# Side-chain substitutions in a minibinder against an RpiR-type protein

The surface covered by the binder was largely helical, with leucine, phenylalanine and methionine side chains lying among polar and charged groups. It belonged to an HTH rpiR-type domain-containing protein from Erysipelotrichaceae, of which the sequence used may represent a single domain.

Target sequence: MYILDRLTTVFMNSYPGASSYQISAFLLKNQHKSITLTDVQLDNKISKATLVRFSQAGGFSCFPAMLRALKTEI

The 71-residue minibinder met this surface with its first and third helices.

Starting design: SPTPLQQFAAIIAEFVALRSERRPSKRIARRIKRKLAGFLRGMRAAGDDTDEAEVLEIFGEQYARRVERLI

The two are predicted to dock like this:
């Protein structure tokens, strides 16, 4: 499964204001940048636990693993 | 009439279905490319400064590049 397609689906099906909307929108807007877990947390005021849950719902062990896979696919 | 989000979702669904085929049709890929190009022109002309508009333009450009690989 392509991560781009997953992020697109999450974004399209998320309520504006939900963490999933914020995470997916941030990753998509900043996909060409060097981003860290801390960047996502600070820019969106989202906890590490939420990022872990988001990543695990996508089939990744943690958020950095998901970020590495996203950058590889792009 | 469909919203920008609904229009985009329909186009992406067509692309995902095409990419899943054993031998994706070049004719269908060119049709999807034209739909994406029209969608992007519409988004830029509307000039919305919302997060939704920004994300959809970025995604539209990404998918346009991927569709091109099937042509």
């Amino acid at each position: 499964m392509y991560i781009l397609d997953r992020l697109t689906t999450v974004f399209m099906n998320s309520y504006p204001g939900a963490s999933s909307y914020q995470i997916s929108a941030f990753l998509l807007k900043n996909q060409h940048k060097s981003i860290t877990l801390t960047d996502v947390q600070l820019d969106n005021k989202i906890s590490k636990a939420t990022l872990v849950r988001f990543s695990q719902a996508g089939g990744f062990s943690c958020f950095p693993a998901m970020l590495r896979a996203l950058k590889t696919e792009i | 009439s469909p919203t920008p989000l609904q229009q985009f979702a329909a186009i992406i669904a067509e692309f995902v279905a095409l990419r899943s085929e054993r031998r994706p049709s070049k004719r269908i890929a060119r049709r999807i490319k034209r739909k994406l190009a029209g969608f992007l022109r519409g988004m830029r002309a509307a000039g919305d400064d919302t997060d939704e508009a920004e994300v959809l333009e970025i995604f539209g450009e990404q998918y346009a590049r991927r569709v091109e690989r099937l042509i």

All structures and effects on binding were computed rather than measured. Each round made one substitution in the baseline, the best design up to that point.

## 1. Arginine 19 to leucine

In essence, changing arginine 19 to leucine pushed predicted binding downward. In helix 1, Arg19 had rested against target Tyr2 and formed a salt bridge with target Asp5. The variant could not be placed reliably, but leucine's inability to pair with a carboxylate was a likely cause. The starting design remained the baseline.

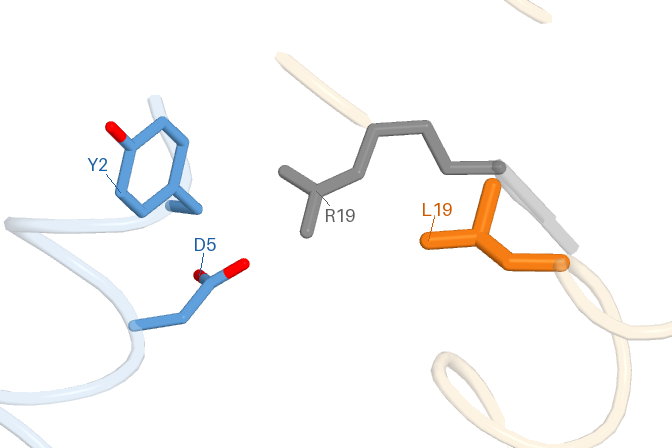
Arginine 19 (gray) to leucine (orange), with target Tyr2 and Asp5 in blue. The close-ups each come from a single predicted structure, whose polar contacts are dashed; some don't hold up in repeat predictions, and the text doesn't count them.

## 2. Leucine 5 to phenylalanine

The leucine 5 to phenylalanine variant's predicted affinity decreased. Leu5, early in helix 1, had touched target Met12. No dependable model of the new complex emerged, so crowding by the larger ring was only a possible explanation. Leucine was kept.

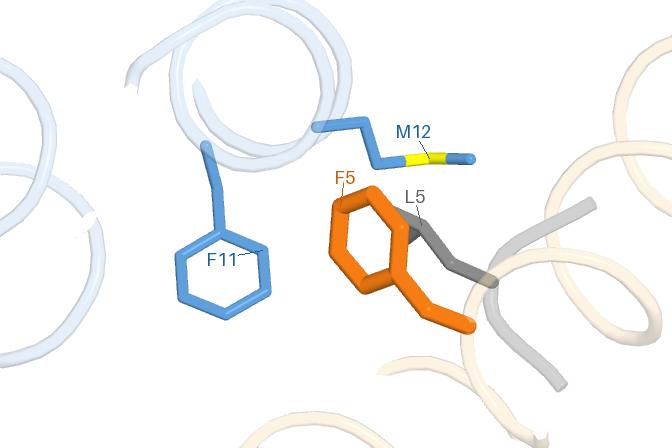
Leucine 5 to phenylalanine, with target Phe11 and Met12.

## 3. Aspartate 51 to glutamate

Following the change of aspartate 51 to glutamate, the target was expected to be bound better than by the baseline. Both acids formed a salt bridge from helix 3 to target Lys29, but binder Ile58 now also reached target Leu28, and binder Gln62 reached target Leu4. The extra methylene may have let the helix settle while preserving the charge pair. This variant became the baseline.

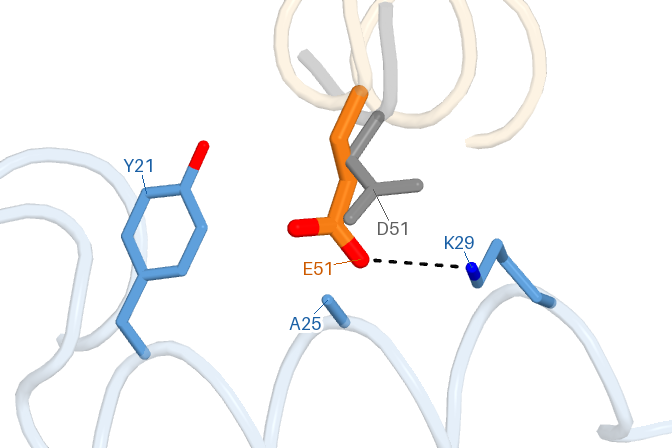
Aspartate 51 to glutamate, with target Tyr21, Ala25 and Lys29.

## 4. Glutamate 54 to aspartate

Shortening glutamate 54 to aspartate lowered modelled binding. Glu54, in helix 3, had lain against target Lys29, whereas aspartate made no lasting contact, and the packing gained in the previous round disappeared. Since the charge was unchanged, reach appeared to matter, and glutamate stayed.

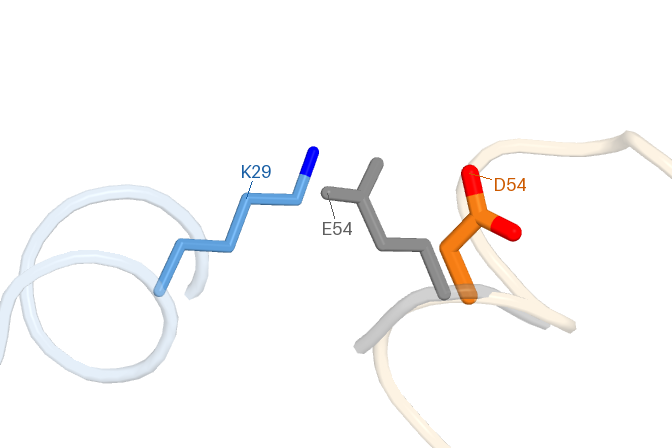
Glutamate 54 to aspartate, beside target Lys29.

## 5. Arginine 66 to lysine

The computed affinity of the arginine 66 to lysine variant fell sharply. From helix 3, Arg66 had packed against target Leu4 and hydrogen-bonded to the backbone of target Glu73. The lysine variant gave no trustworthy arrangement and was dropped, suggesting that positive charge alone could not replace arginine's length and flat guanidinium group.

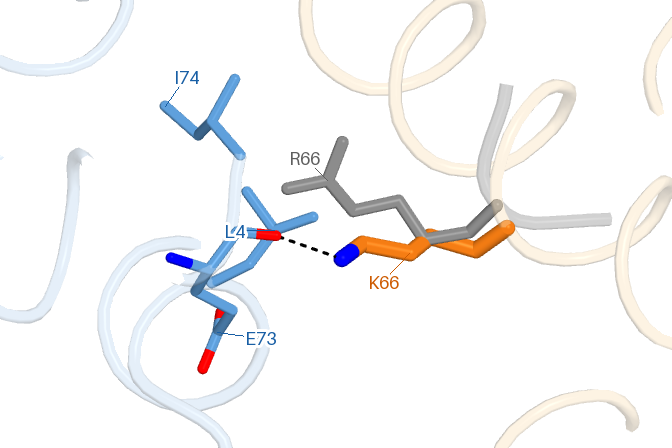
Arginine 66 to lysine, with target Leu4, Glu73 and Ile74.

## 6. Glutamine 62 to serine

After the substitution of glutamine 62 to serine, the target was predicted to be bound far more weakly. In the baseline, this helix 3 glutamine touched target Leu4 and hydrogen-bonded to target Gln31. Serine was probably too short to do either, although its complex was too uncertain to confirm this. The baseline stood.

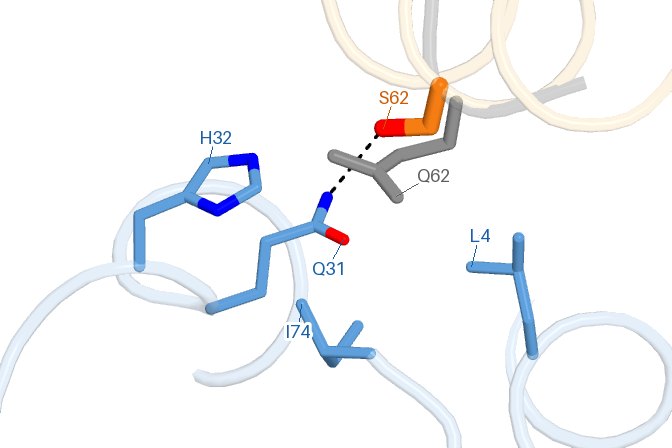
Glutamine 62 to serine, with target Leu4, Gln31, His32 and Ile74.

## 7. Alanine 9 to serine

Changing alanine 9 to serine moved predicted binding downward. Both residues sat against target Met12 from helix 1, so the contacts did not explain the difference. A hydroxyl may have been costly to bury beside the nonpolar methionine. Alanine was retained.

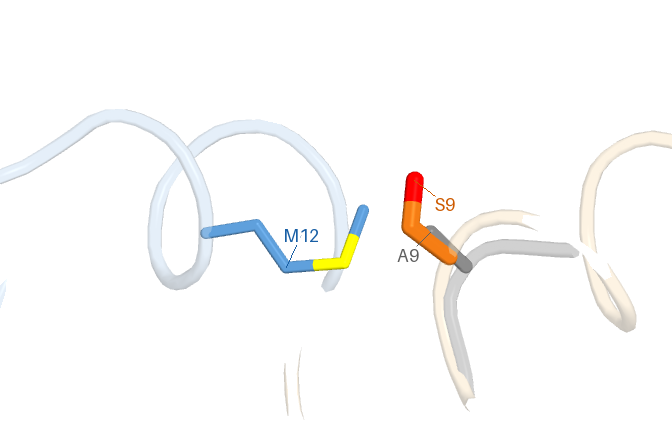
Alanine 9 to serine, beside target Met12.

## 8. Leucine 5 to valine

The leucine 5 to valine variant's modelled affinity was about maintained. Valine preserved the contact with target Met12, so the site seemed to accept either aliphatic side chain more readily than the bulkier phenylalanine. With no clear gain, Leu5 stayed.

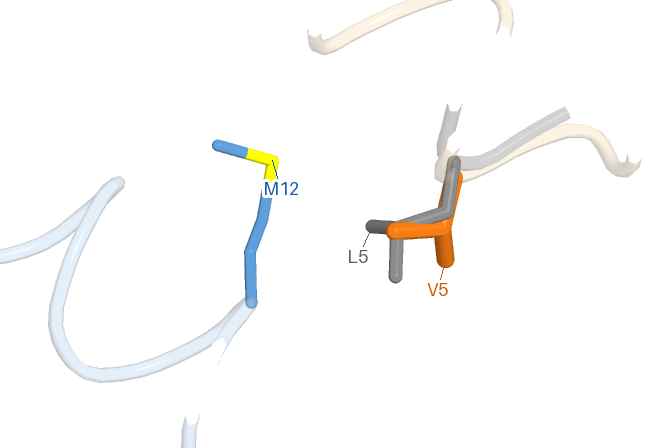
Leucine 5 to valine, beside target Met12.

## 9. Arginine 19 to alanine

Following the truncation of arginine 19 to alanine, binding was expected to be far weaker than the baseline's. The variant's placement was unresolved, but a methyl group could hardly reproduce arginine's contacts with target Tyr2 and Asp5. Both uncharged replacements had now fared poorly, consistent with an important salt bridge, and Arg19 was kept.

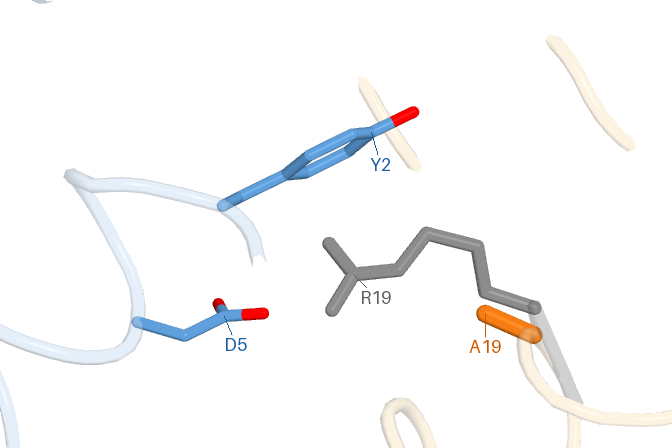
Arginine 19 to alanine, with target Tyr2 and Asp5.

## 10. Arginine 66 to leucine

Changing arginine 66 to leucine drove computed binding steeply downward. Leucine only grazed target Leu4 and offered no hydrogen bond to the backbone of target Glu73. Binder Ile58 also lost its contact with target Leu28, and binder Gln62 its hydrogen bond to target Gln31. Neither charge nor hydrophobicity alone seemed sufficient here, and arginine remained.

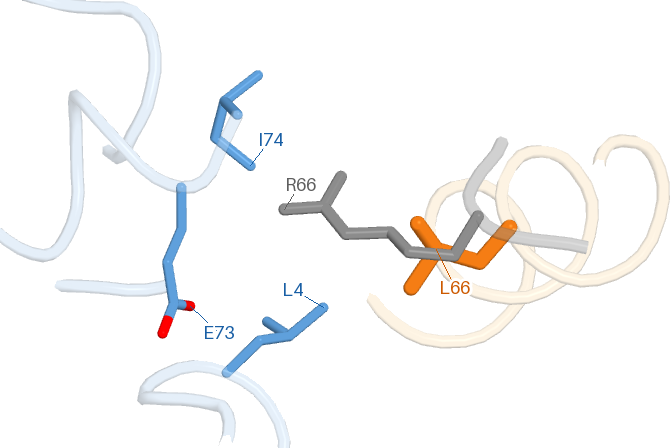
Arginine 66 to leucine, with target Leu4, Glu73 and Ile74.

## 11. Phenylalanine 59 to leucine

The phenylalanine 59 to leucine variant's predicted affinity increased greatly. From the middle of helix 3, the ring had touched target Leu4, Leu7, Thr8, Phe11 and Leu28. Leucine kept only Thr8 and Leu28 of these, and binder Ile58 lost touch with target Leu28. The reduced contact did not itself explain the gain, though the ring may have been too large for the helix to seat comfortably. Leu59 joined Glu51 in the baseline.

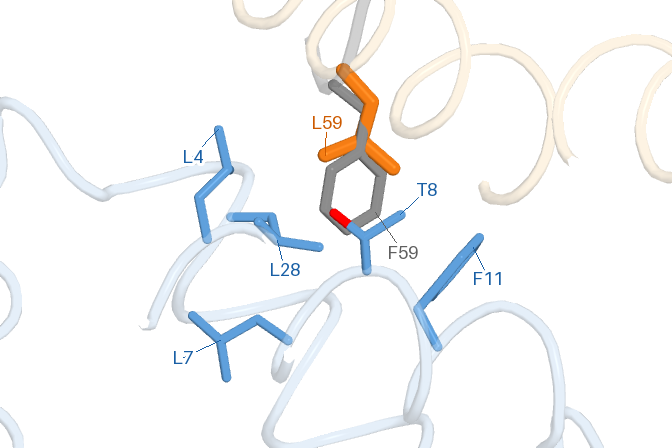
Phenylalanine 59 to leucine, with target Leu4, Leu7, Thr8, Phe11 and Leu28.

## 12. Glutamine 62 to methionine

After the change of glutamine 62 to methionine, the target was expected to be bound about as well as before. Glutamine's hydrogen bonds, now to target Gln31 and His32, gave way to packing against target Leu4. Taken with the serine result, this suggested that length mattered more than polarity. Gln62 was carried forward.

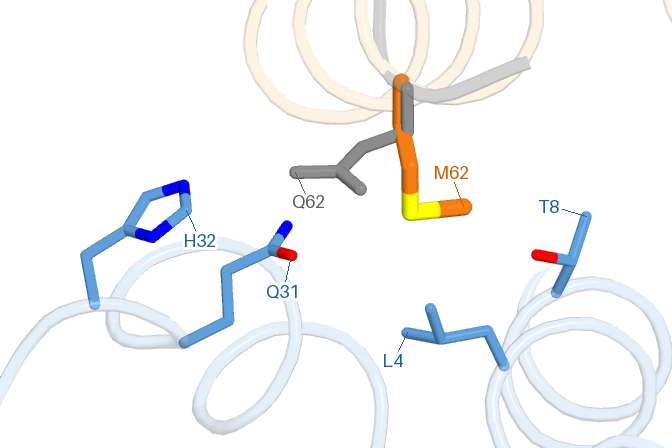
Glutamine 62 to methionine, with target Leu4, Thr8, Gln31 and His32.

## 13. Isoleucine 71 to leucine

Changing isoleucine 71 to leucine left predicted binding essentially where it was. In the loop at the binder's C-terminus, neither residue engaged the target consistently, which probably accounted for the indifference. The substitution was not adopted.

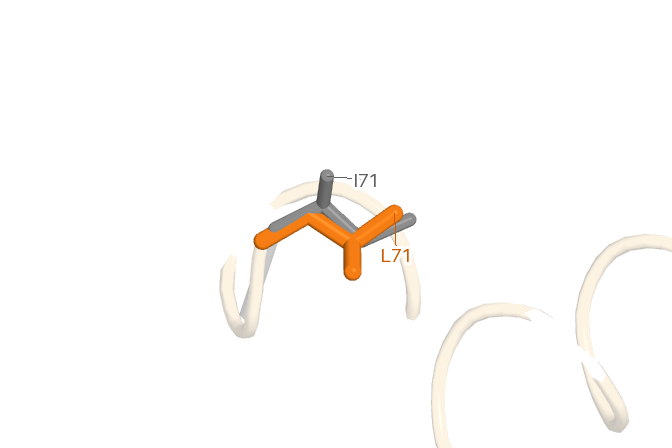
Isoleucine 71 to leucine, with no target residue near enough to be drawn.

## 14. Valine 55 to tyrosine

The valine 55 to tyrosine variant's computed affinity dropped steeply. Val55, in helix 3, had nestled among target Phe11, Ala25, Leu28 and Lys29. This largely nonpolar site probably lacked room for a phenol ring, though no reliable structure was obtained to show it. Valine was kept.

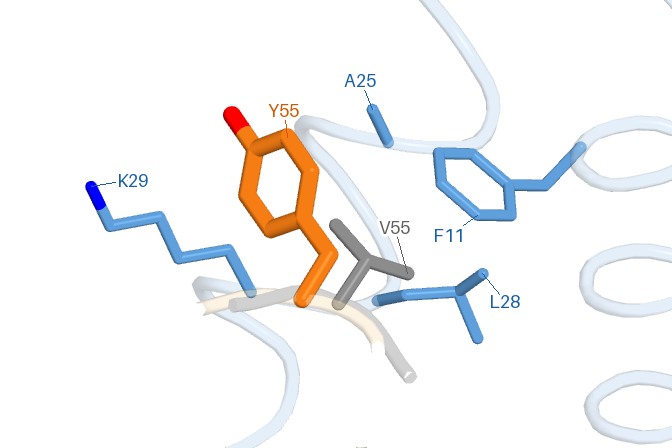
Valine 55 to tyrosine, with target Phe11, Ala25, Leu28 and Lys29.

## 15. Isoleucine 12 to phenylalanine

Following the substitution of isoleucine 12 to phenylalanine, the target was predicted to be bound better than by the baseline. Isoleucine had made no persistent contact, whereas the ring extended from helix 1 to target Asp5, Thr8 and Met12. Binder Phe8 also gained contact with target Thr8, while binder Tyr63 lost its packing against target Leu4, Asp5 and Thr8. The added coverage from helix 1 apparently outweighed that loss, and Phe12 entered the baseline.

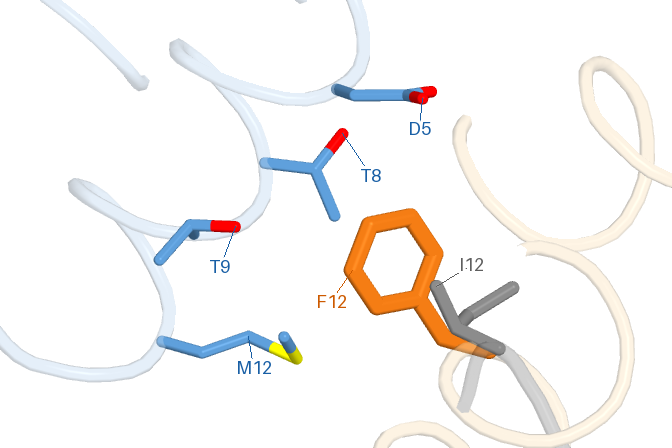
Isoleucine 12 to phenylalanine, with target Asp5, Thr8, Thr9 and Met12.

## 16. Phenylalanine 8 to tyrosine

Changing phenylalanine 8 to tyrosine had essentially no effect on modelled binding. Either ring lay against target Thr8 and Met12 from helix 1, although binder Tyr63 lost its hydrogen bond to target Thr8 in the variant. The added hydroxyl brought no evident benefit, and Phe8 stayed.

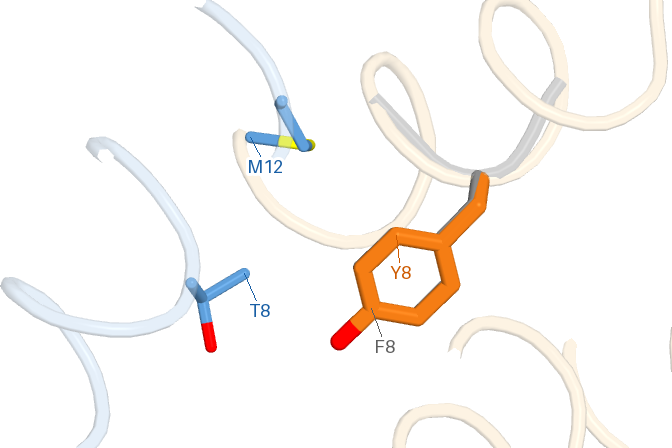
Phenylalanine 8 to tyrosine, with target Thr8 and Met12.

## The resulting design and the target's preferences

The best design, from round 15, combined Glu51, Leu59 and Phe12 and was predicted to bind far better than the starting design.

Final design: SPTPLQQFAAIFAEFVALRSERRPSKRIARRIKRKLAGFLRGMRAAGDDTEEAEVLEILGEQYARRVERLI

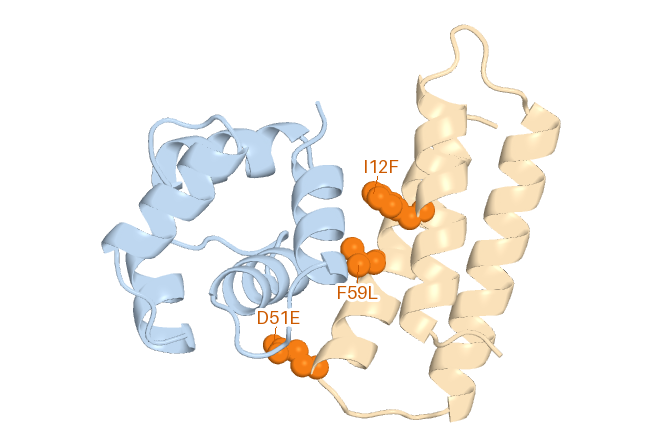
The final complex, with the target in pale blue, the binder in pale orange and the side chains that differ from the start as orange spheres.

The predictions favored a nonpolar core with closely matched side-chain sizes. On helix 3, this meant Val55 and Leu59 against the surface around target Leu28. On helix 1, it meant aromatic rings at positions 8 and 12 over target Thr8 and Met12, with alanine at position 9 and leucine or valine at position 5.

Around that core, they favored long side chains: Arg19 for target Asp5, Glu51 and Glu54 for target Lys29, Arg66 for target Leu4 and the Glu73 backbone, and glutamine or methionine at position 62. Binder Tyr63 hydrogen-bonded to target Leu4, Asp5 and Thr8 but was never varied. The predictions argued against aromatic bulk at binder positions 5, 55 and 59, serine at positions 9 and 62, aspartate at positions 51 and 54, and replacement of Arg19 or Arg66.